Designing a nanobody against a Vibrio chromosome segregation ATPase

How does a small binder hold on to a largely helical surface where aromatic rings lie among amides and charged groups? Covering nonpolar atoms is generally favorable, but a polar group that loses its water needs a new partner. This site on a chromosome segregation ATPase from Vibrio poses that problem to a nanobody. Every structure and binding outcome here comes from a computer model's prediction and assessment of the interface, and none is measured.

The target sequence, possibly one domain of the protein: MCGRILLVLTLFIYSLEVYPSQVGNVKSIGEQIELIISSHTLVEDKSQALLGVDLNSNKIRDDVDEVLSQLAMSEVDKEFITRYIKYSFGILAYDFSKNMAESRTFANSIYEELAKVRHCYKQTGVDGKDLYDSINAINILIFNTYERIVAYFNYESYIDVLNTNDKIVYDC

The starting nanobody: QLQLVESGGGLVQAGGSMRLSCAASGTISAAVVGWHRQAPGKQRELVAKIYEKYIFYDDSVKGRFTISRDNTKNTVYLQMNSLKVEDTAVYYCAAKEGLFSLEEYWGQGTQVTVSS

Predicted structure:
């Protein structure tokens, strides 16, 4: 009798630790994305075309739109996450293998806009770790093929981090 | 905090070969590791980058330089062949703990001098 009561109380205590976490904390955007991917219900666009399929022409690949539709997020979260995603697709929309001067200008422009989105989103009070994890999960979702990762490396090769960071004007 | 130490630099004649090593203080199996160089009076530039099996080379070094990683030694290598005088620079190793990490760690650099 005592052993069964202790086992039940142990399981109940474990459940209670989960309950306060679920009531006091919502899953971050990154955690939700990871759950969607791990459920194996998403058909990721792994086509050779860098941009993939965008049937509604909203500049977001359809598989990413499907993930966005499943996220539990505030209107503020949605605004910043969507903006981050659209600028990130700019990396796949431009051919950084051409015109070195133009490529450098455009790459640093995209970098600046992504940095502004991250900074302004943090100012709304989102937890810094949740922000980092969410951006990382979004980028893994977007850059999900060899060709897309190479495109990211091409973009990144033009970034002048020190000079660009010094010039960013944060206007949230 | 990841610490990086470059080694293997020195003086070499044009046409020669040299291998640089970047030893990391921790695991780099999921890290993005790159070699950069800075010639006198010039801006620092990316030379090569490795992430898992994905590799990038600057056009100026394609076919001459090879980047590789040994995860058991937490070390990244840059094999430099057919060296040219314009390859003369301080070579830096840089790493990010994940593909999209914001924080980047840098070594102190190793001098490579290519004489004519």
């Amino acid at each position: 009798m005592c052993g069964r009561i202790l086992l039940v109380l142990t399981l109940f205590i474990y459940s209670l630790e989960v309950y306060p976490s679920q009531v006091g904390n919502v899953k971050s955007i990154g955690e939700q994305i990871e759950l969607i991917i791990s459920s194996h219900t998403l058909v990721e666009d792994k086509s050779q075309a860098l941009l993939g399929v965008d049937l509604n022409s909203n500049k977001i690949r359809d598989d990413v739109d499907e993930v966005l539709s499943q996220l539990a997020m505030s209107e503020v979260d949605k605004e910043f996450i969507t903006r981050y995603i659209k600028y990130s697709f700019g990396i796949l929309a431009y051919d950084f293998s051409k015109n070195m001067a133009e490529s450098r200008t455009f790459a640093n422009s995209i970098y600046e806009e992504l940095a502004k989105v991250r900074h302004c989103y943090k100012q709304t009070g989102v937890d810094g770790k949740d922000l980092y994890d969410s951006i990382n999960a979004i980028n893994i979702l977007i850059f999900n093929t060899y060709e897309r990762i190479v495109a990211y490396f091409n973009y990144e090769s033009y970034i002048d981090v020190l000079n660009t960071n010094d010039k960013i004007v944060y206007d949230c | 905090q990841l610490q990086l130490v470059e080694s293997g630099g020195g003086l070499v004649q044009a046409g020669g070969s040299m291998r640089l090593s970047c030893a990391a203080s921790g695991t780099i199996s999921a890290a993005v590791v790159g070699w950069h160089r800075q010639a006198p009076g010039k801006q620092r530039e990316l030379v090569a980058k490795i992430y898992e099996k994905y590799i990038f080379y600057d056009d100026s070094v394609k076919g001459r330089f090879t980047i590789s990683r040994d995860n058991t030694k937490n070390t990244v290598y840059l094999q430099m062949n057919s060296l040219k005088v314009e390859d003369t620079a301080v070579y830096y190793c840089a790493a990010k703990e994940g593909l999209f990490s914001l924080e980047e760690y840098w070594g102190q650099g190793t001098q490579v001098t290519v004489s004519s």

Residues are numbered sequentially along each chain, not by an antibody scheme. Target residues are always labelled as such, and all others belong to the binder, whose binding loops are CDR1, CDR2 and CDR3. Each mutant is made from the best design so far.

Problem: F56Y adds a hydroxyl in CDR2, and L99Q puts an amide in CDR3. How does this mutant compare with the start?

Solution: It ranks far lower. In the starting design, F56 lies against target F153, N154 and S157, and L99 also meets target F153. Glutamine may suit that ring less well than leucine, but the mutant cannot be placed reliably, and either edit could be responsible.

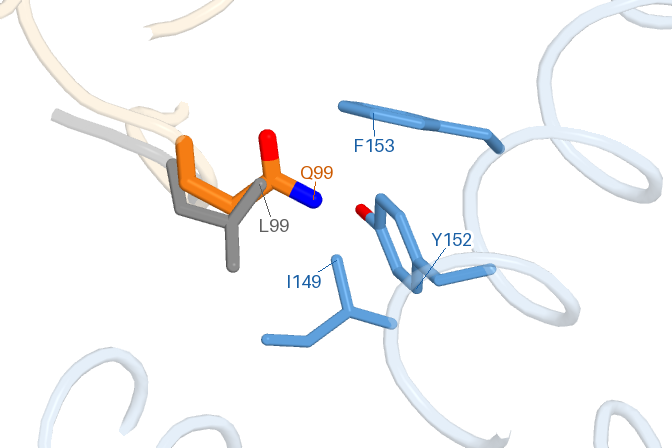
L99Q near target I149, Y152 and F153, with the old side chain gray, the new one orange and target residues blue. The close-ups each come from a single predicted structure, whose polar contacts are dashed; the description keeps to bonds found in a majority of the models.

Problem: What if F56Y is paired with K96R, which exchanges one positive side chain for another in CDR3?

Solution: The pair is predicted to be harmless, though with no gain it is not kept. R96 preserves the salt bridge to target E156. Y56 only grazes target N154 and S157, while L102 gains contact with target Y132. This tolerance of F56Y points to L99Q as the likelier trouble earlier.

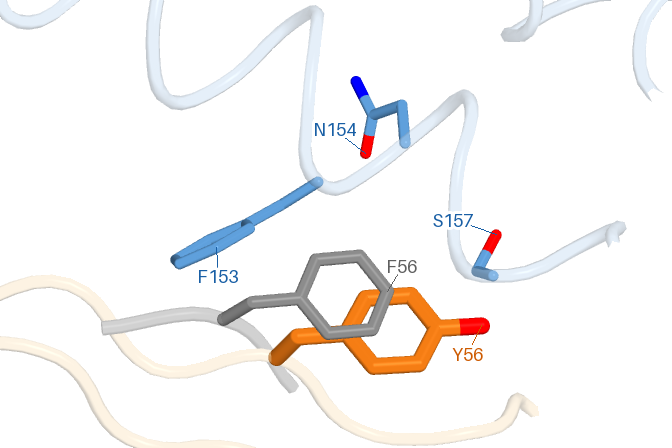
F56Y with target F153, N154 and S157.

Problem: Y54F removes a CDR2 hydroxyl, and L99D adds a negative charge. What follows?

Solution: The edits are predicted to impair binding severely, leaving no dependable pose. Y54 originally rests on target Y146 and I149. Stripping water from an aspartate beside target F153 would plausibly be costly, although the missing hydroxyl may also matter.

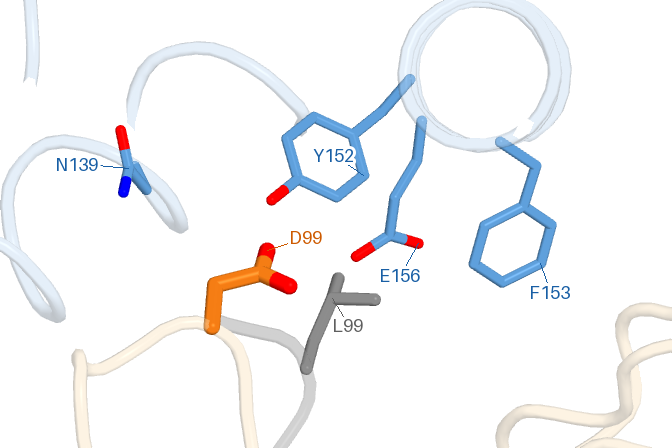
L99D, overlaid on the earlier pose, with target N139, Y152, F153 and E156.

Problem: How does CDR3 take a charge reversal, K96E, together with a larger side chain, L102Y?

Solution: This mutant is a poorer predicted binder. Before the edits, K96 pairs with target E156 and L102 leans on target R118. The new contacts are uncertain, but repulsion between two glutamates is a reasonable guess, with the tyrosine's share unknown.

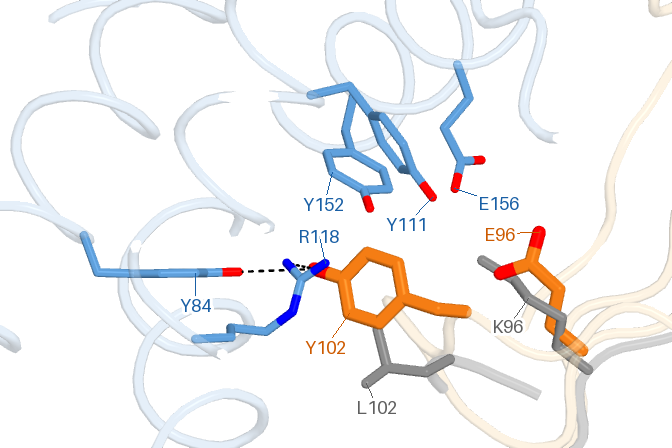
L102Y and K96E with target Y84, Y111, R118, Y152 and E156.

Problem: What happens when F56Y comes with a proline in CDR3, F100P?

Solution: The mutant ranks much lower and has no trustworthy placement. F100 had been nestled among target N139, I140, F143 and Y152. Since F56Y is tolerated in another pairing, suspicion falls on proline, which restricts the backbone and removes its hydrogen bond donor.

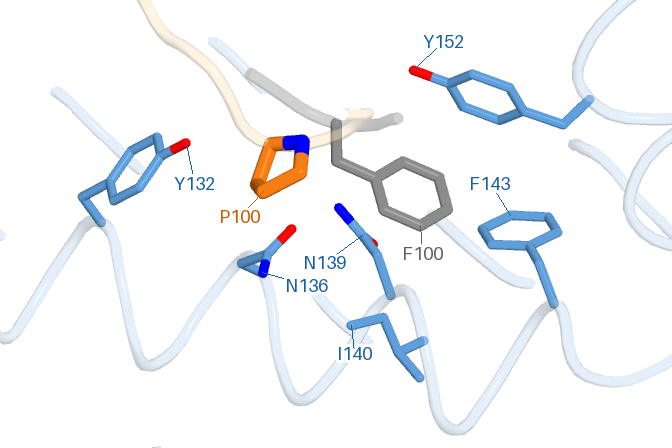
F100P, overlaid on the earlier pose, with target Y132, N136, N139, I140, F143 and Y152.

Problem: L99V and F100I bring smaller, branched side chains, and L102N brings a polar one. How do they fare?

Solution: Together they are predicted to be very harmful. They alter the residues that meet target F153, the patch around target F143, and target R118. Branching next to the backbone might distort the loop, but without a reliable pose the cause stays open.

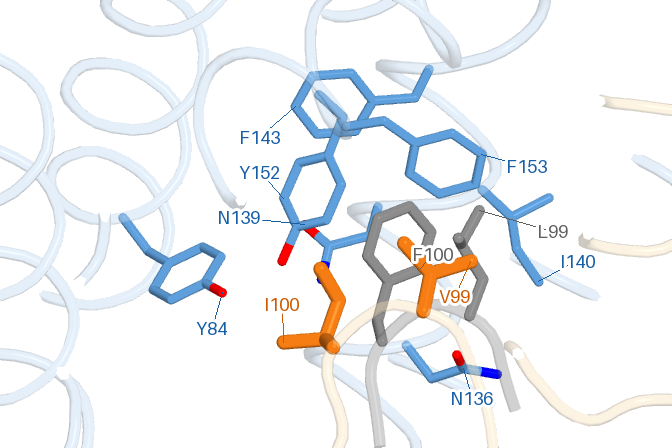
F100I and L99V with target Y84, N136, N139, I140, F143, Y152 and F153.

Problem: What about L99I, F100Y and S101V, which roughly preserve side chain size?

Solution: This mutant ranks lower, and its position on the target is uncertain. Valine lacks the hydroxyl that S101 can use in its hydrogen bond to target Y132, but altered packing at 99 or 100 could equally explain the decline. The start remains the best design so far.

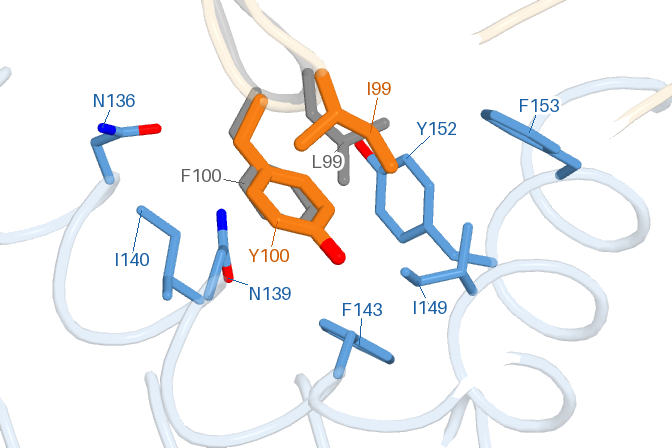
F100Y and L99I with target N136, N139, I140, F143, I149, Y152 and F153.

Problem: K53D reverses a CDR2 charge, F56S removes a ring, and K96R returns. What is the net effect?

Solution: The combination is predicted to improve binding, and all three edits are carried forward. S56 still touches target F153, R96 bridges to target E156, and position 53 has no steady partner before or after. K49 gains packing and a hydrogen bond with target S157, and Y54 reaches target V150, while L99 loses target F153. A smaller residue at 56 may let CDR2 settle differently, though no edit can be credited alone.

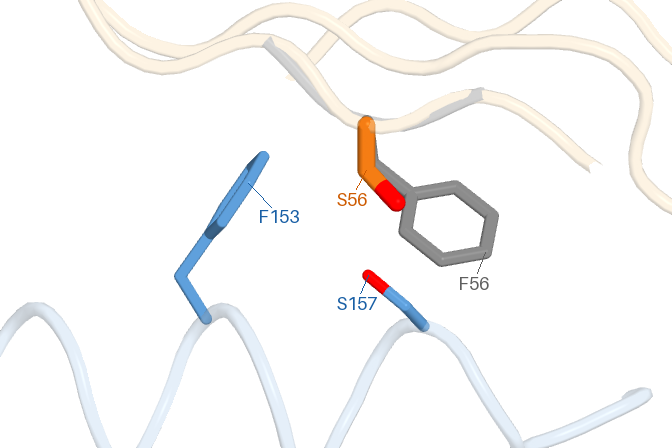
F56S with target F153 and S157, the old binder overlaid on the new pose.

Problem: F100S and S101A shrink neighboring CDR3 residues. Where does this mutant rank?

Solution: It ranks higher and becomes the best design so far. S100 trades the ring's packing for a hydrogen bond to target N139, while A101 rests against target Y132 in place of hydrogen bonding to it. The pose shifts, bringing V32 onto target F153, Y51 onto target I149 and L99 onto target N139. K49 lets go of target S157, and S56 of target F153. The slimmer loop may allow a better overall fit.

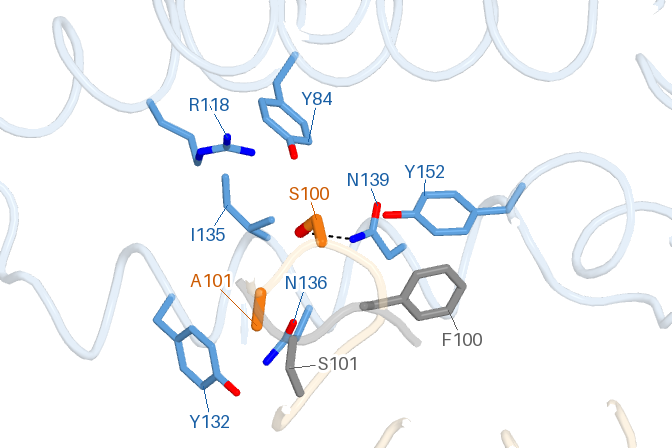
F100S and S101A with target Y84, R118, Y132, I135, N136, N139 and Y152.

Problem: In CDR2, D53N removes a charge and Y54L replaces a ring with an aliphatic group. What is expected?

Solution: The result is a far poorer predicted binder, with no credible pose. D53 only skims target Y146, whereas Y54 spreads across target Y146, I149, V150 and F153. Leucine probably cannot cover the same surface, making it the stronger suspect.

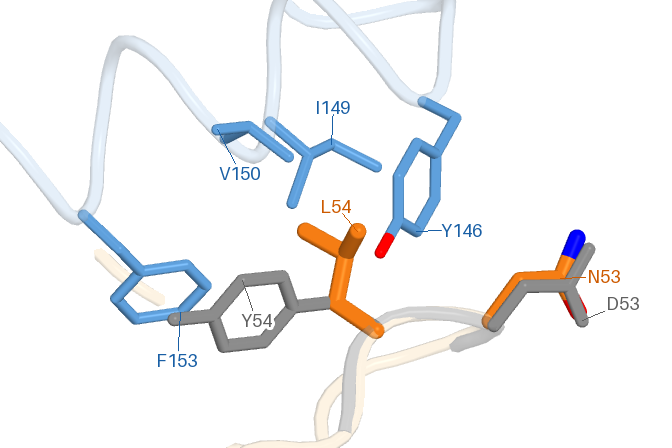
Y54L and D53N, overlaid on the earlier pose, with target Y146, I149, V150 and F153.

Problem: How does the design respond when Y51R, D53N and S100D redistribute charge over CDR2 and CDR3?

Solution: It ranks far lower, despite attractive new contacts. D100 exchanges the hydrogen bond to target N139 for one to target Y84, and packs and forms a salt bridge with target R118, which L102 now also touches. N53 settles on target Y146. R51 keeps target F153 but loses target I149. The contacts do not readily explain so large a drop, though partly burying new charges may cost more than they return.

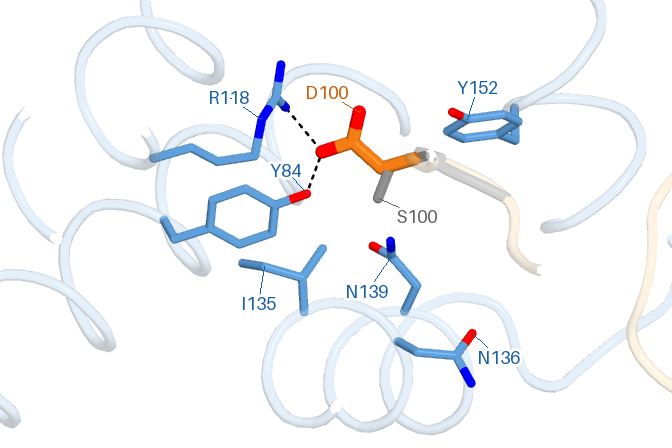
S100D with target Y84, R118, I135, N136, N139 and Y152.

Problem: V32Y in CDR1 and Y51W in CDR2 add bulk, while Y54L takes some away. How does the trade work out?

Solution: It is predicted to be strongly harmful, and the binding arrangement becomes uncertain. All three original residues meet target F153, and both tyrosines touch target I149. Larger rings may crowd this cluster, but Y54L also appears in an earlier large loss and might suffice.

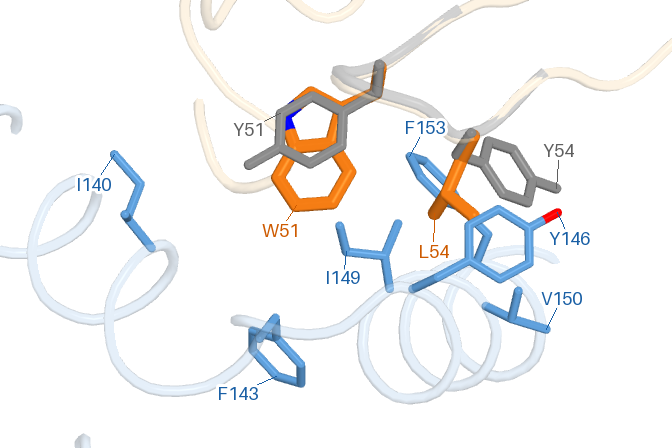
Y54L and Y51W, overlaid on the earlier pose, with target I140, F143, Y146, I149, V150 and F153.

Problem: What comes of shortening a CDR2 side chain with K49S while adding rings with L99F and L102H?

Solution: These edits are predicted to impair binding greatly. K49 had lain against target F153 and formed a salt bridge with target E156, which serine cannot do. L99 by now fits among target N139, F143, Y152 and F153, with a backbone hydrogen bond to target Y152, and phenylalanine may be too large there. L102 has no stable contact to lose. The mutant's own contacts cannot be trusted.

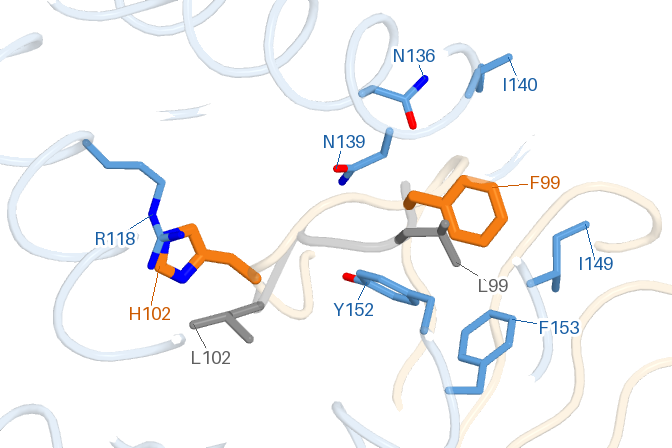
L99F and L102H with target R118, N136, N139, I140, I149, Y152 and F153.

Problem: L99I moves a branch point, and S100G removes a side chain. Does the ranking move?

Solution: It stays about level, so L99 and S100 are retained. I99 keeps target N139, Y152 and F153, swaps target F143 for target I149, and makes its backbone hydrogen bond to target N139. G100 forms backbone hydrogen bonds to target R118 and Y152, and L102 meets target R118. These may offset the lost serine bond.

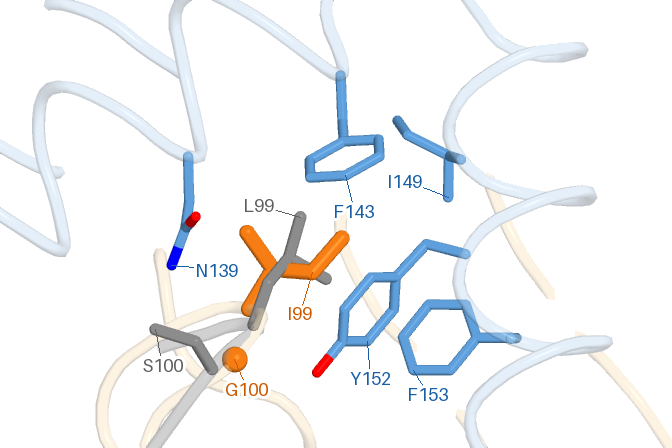
L99I and S100G with target N139, F143, I149, Y152 and F153, the old binder overlaid on the new pose.

Problem: D53A and E97Q each remove a negative charge, in CDR2 and CDR3 respectively. What is the outcome?

Solution: The mutant is a better predicted binder, and both edits are kept. A53 brushes target Y146 just as aspartate did. Q97 makes a backbone hydrogen bond to target N136, which E97 scarcely reached. That bond may help, as may having less charge to strip of water at the interface's edge.

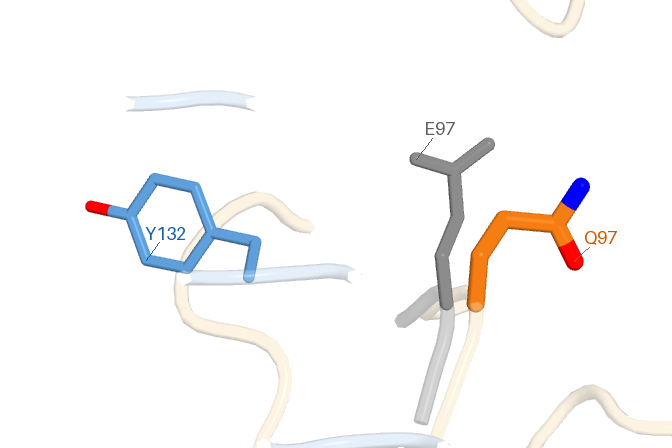
E97Q with target Y132.

Problem: How do three smaller CDR2 side chains, from K49T, Y51L and Y54H, affect the design?

Solution: It ranks much lower, with no well-defined pose. Threonine cannot reproduce the salt bridge from K49 to target E156, and the tyrosines that covered target I149 and F153 are both gone. Any of these losses could contribute.

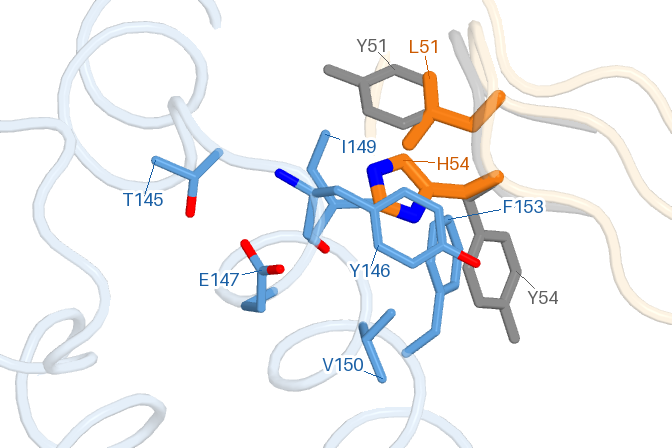
Y54H and Y51L, overlaid on the earlier pose, with target T145, Y146, E147, I149, V150 and F153.

Problem: S100F restores the original phenylalanine, alongside V32Y and L102G. How does this mutant compare?

Solution: It is a much poorer predicted binder. F100 regains target N139, I140, F143 and Y152 in place of serine's hydrogen bond, Y32 stays on target F153, and position 102 remains marginal. The pose shifts, and although L99 and A101 gain packing, K49 loses target F153 and E156, and Y54 loses target I149. The added bulk may pull CDR2 out of position.

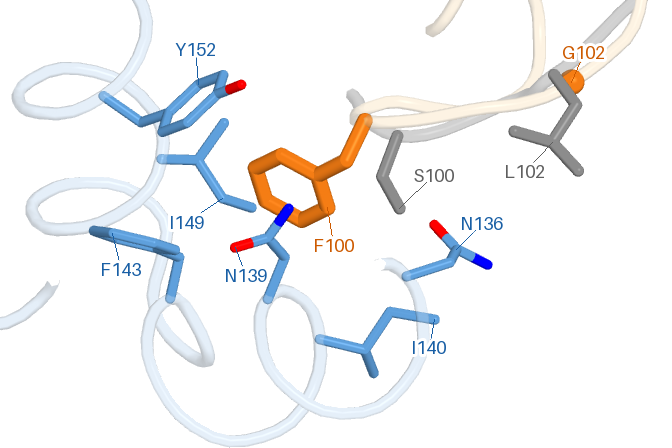
S100F and L102G with target N136, N139, I140, F143, I149 and Y152, the old binder overlaid on the new pose.

Problem: Y51L and Y54F make two CDR2 side chains wholly nonpolar. What does that do?

Solution: The pair is predicted to be very harmful, and no reliable pose emerges. Both tyrosines had contacted target I149 and F153, with Y54 also on target V150. Hydrophobicity alone seems insufficient here, though the ring at 51 and the hydroxyl at 54 are not tested separately.

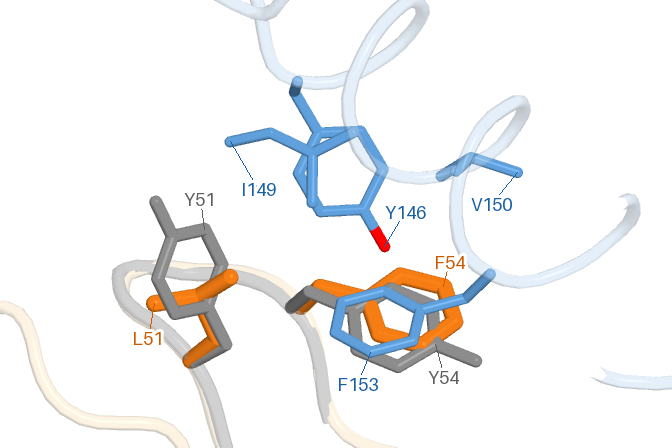
Y54F and Y51L, overlaid on the earlier pose, with target Y146, I149, V150 and F153.

The best design overall is the mutant that adds D53A and E97Q. Relative to the start it carries K53A, F56S, K96R, E97Q, F100S and S101A. It ranks far higher, and its interface is predicted with confidence.

Its sequence: QLQLVESGGGLVQAGGSMRLSCAASGTISAAVVGWHRQAPGKQRELVAKIYEAYISYDDSVKGRFTISRDNTKNTVYLQMNSLKVEDTAVYYCAARQGLSALEEYWGQGTQVTVSS

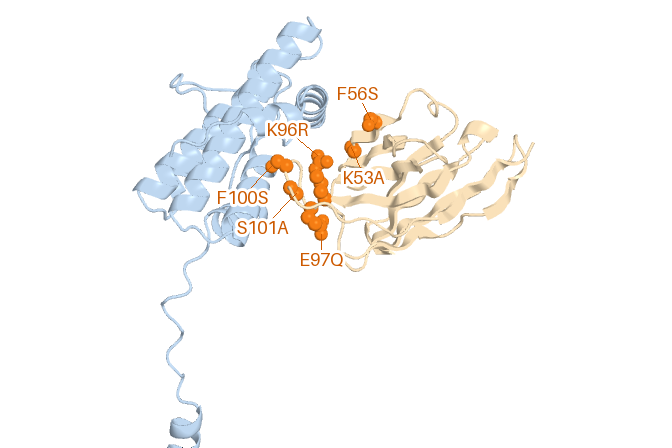
The whole final complex, with the target pale blue, the binder pale orange and side chains that differ from the start as orange spheres.

The predictions favor a binder that surrounds target F153, using V32, the long side chain of K49, Y51, Y54 and L99. The tyrosines extend that cover to target I149 and V150, and every mutant replacing either ranks far lower. Positive side chains at 49 and 96 pair with target E156, with lysine or arginine serving at 96.

In CDR3, the predictions favor leucine or possibly isoleucine at 99, a small residue such as serine or glycine at 100, and hydrogen bonds toward target N136, N139 and Y152. Small residues at 53, 56 and 101 and a neutral one at 97 accompany the gains.

The changes to avoid appear to be polar side chains at 99, loss of positive charge at 49 or 96, replacement of Y51 or Y54, and extra bulk at 32. Because the edits always come in groups, these preferences are inferences. New local contacts are best judged by whether the predicted hold around target I149, F153 and E156 survives them.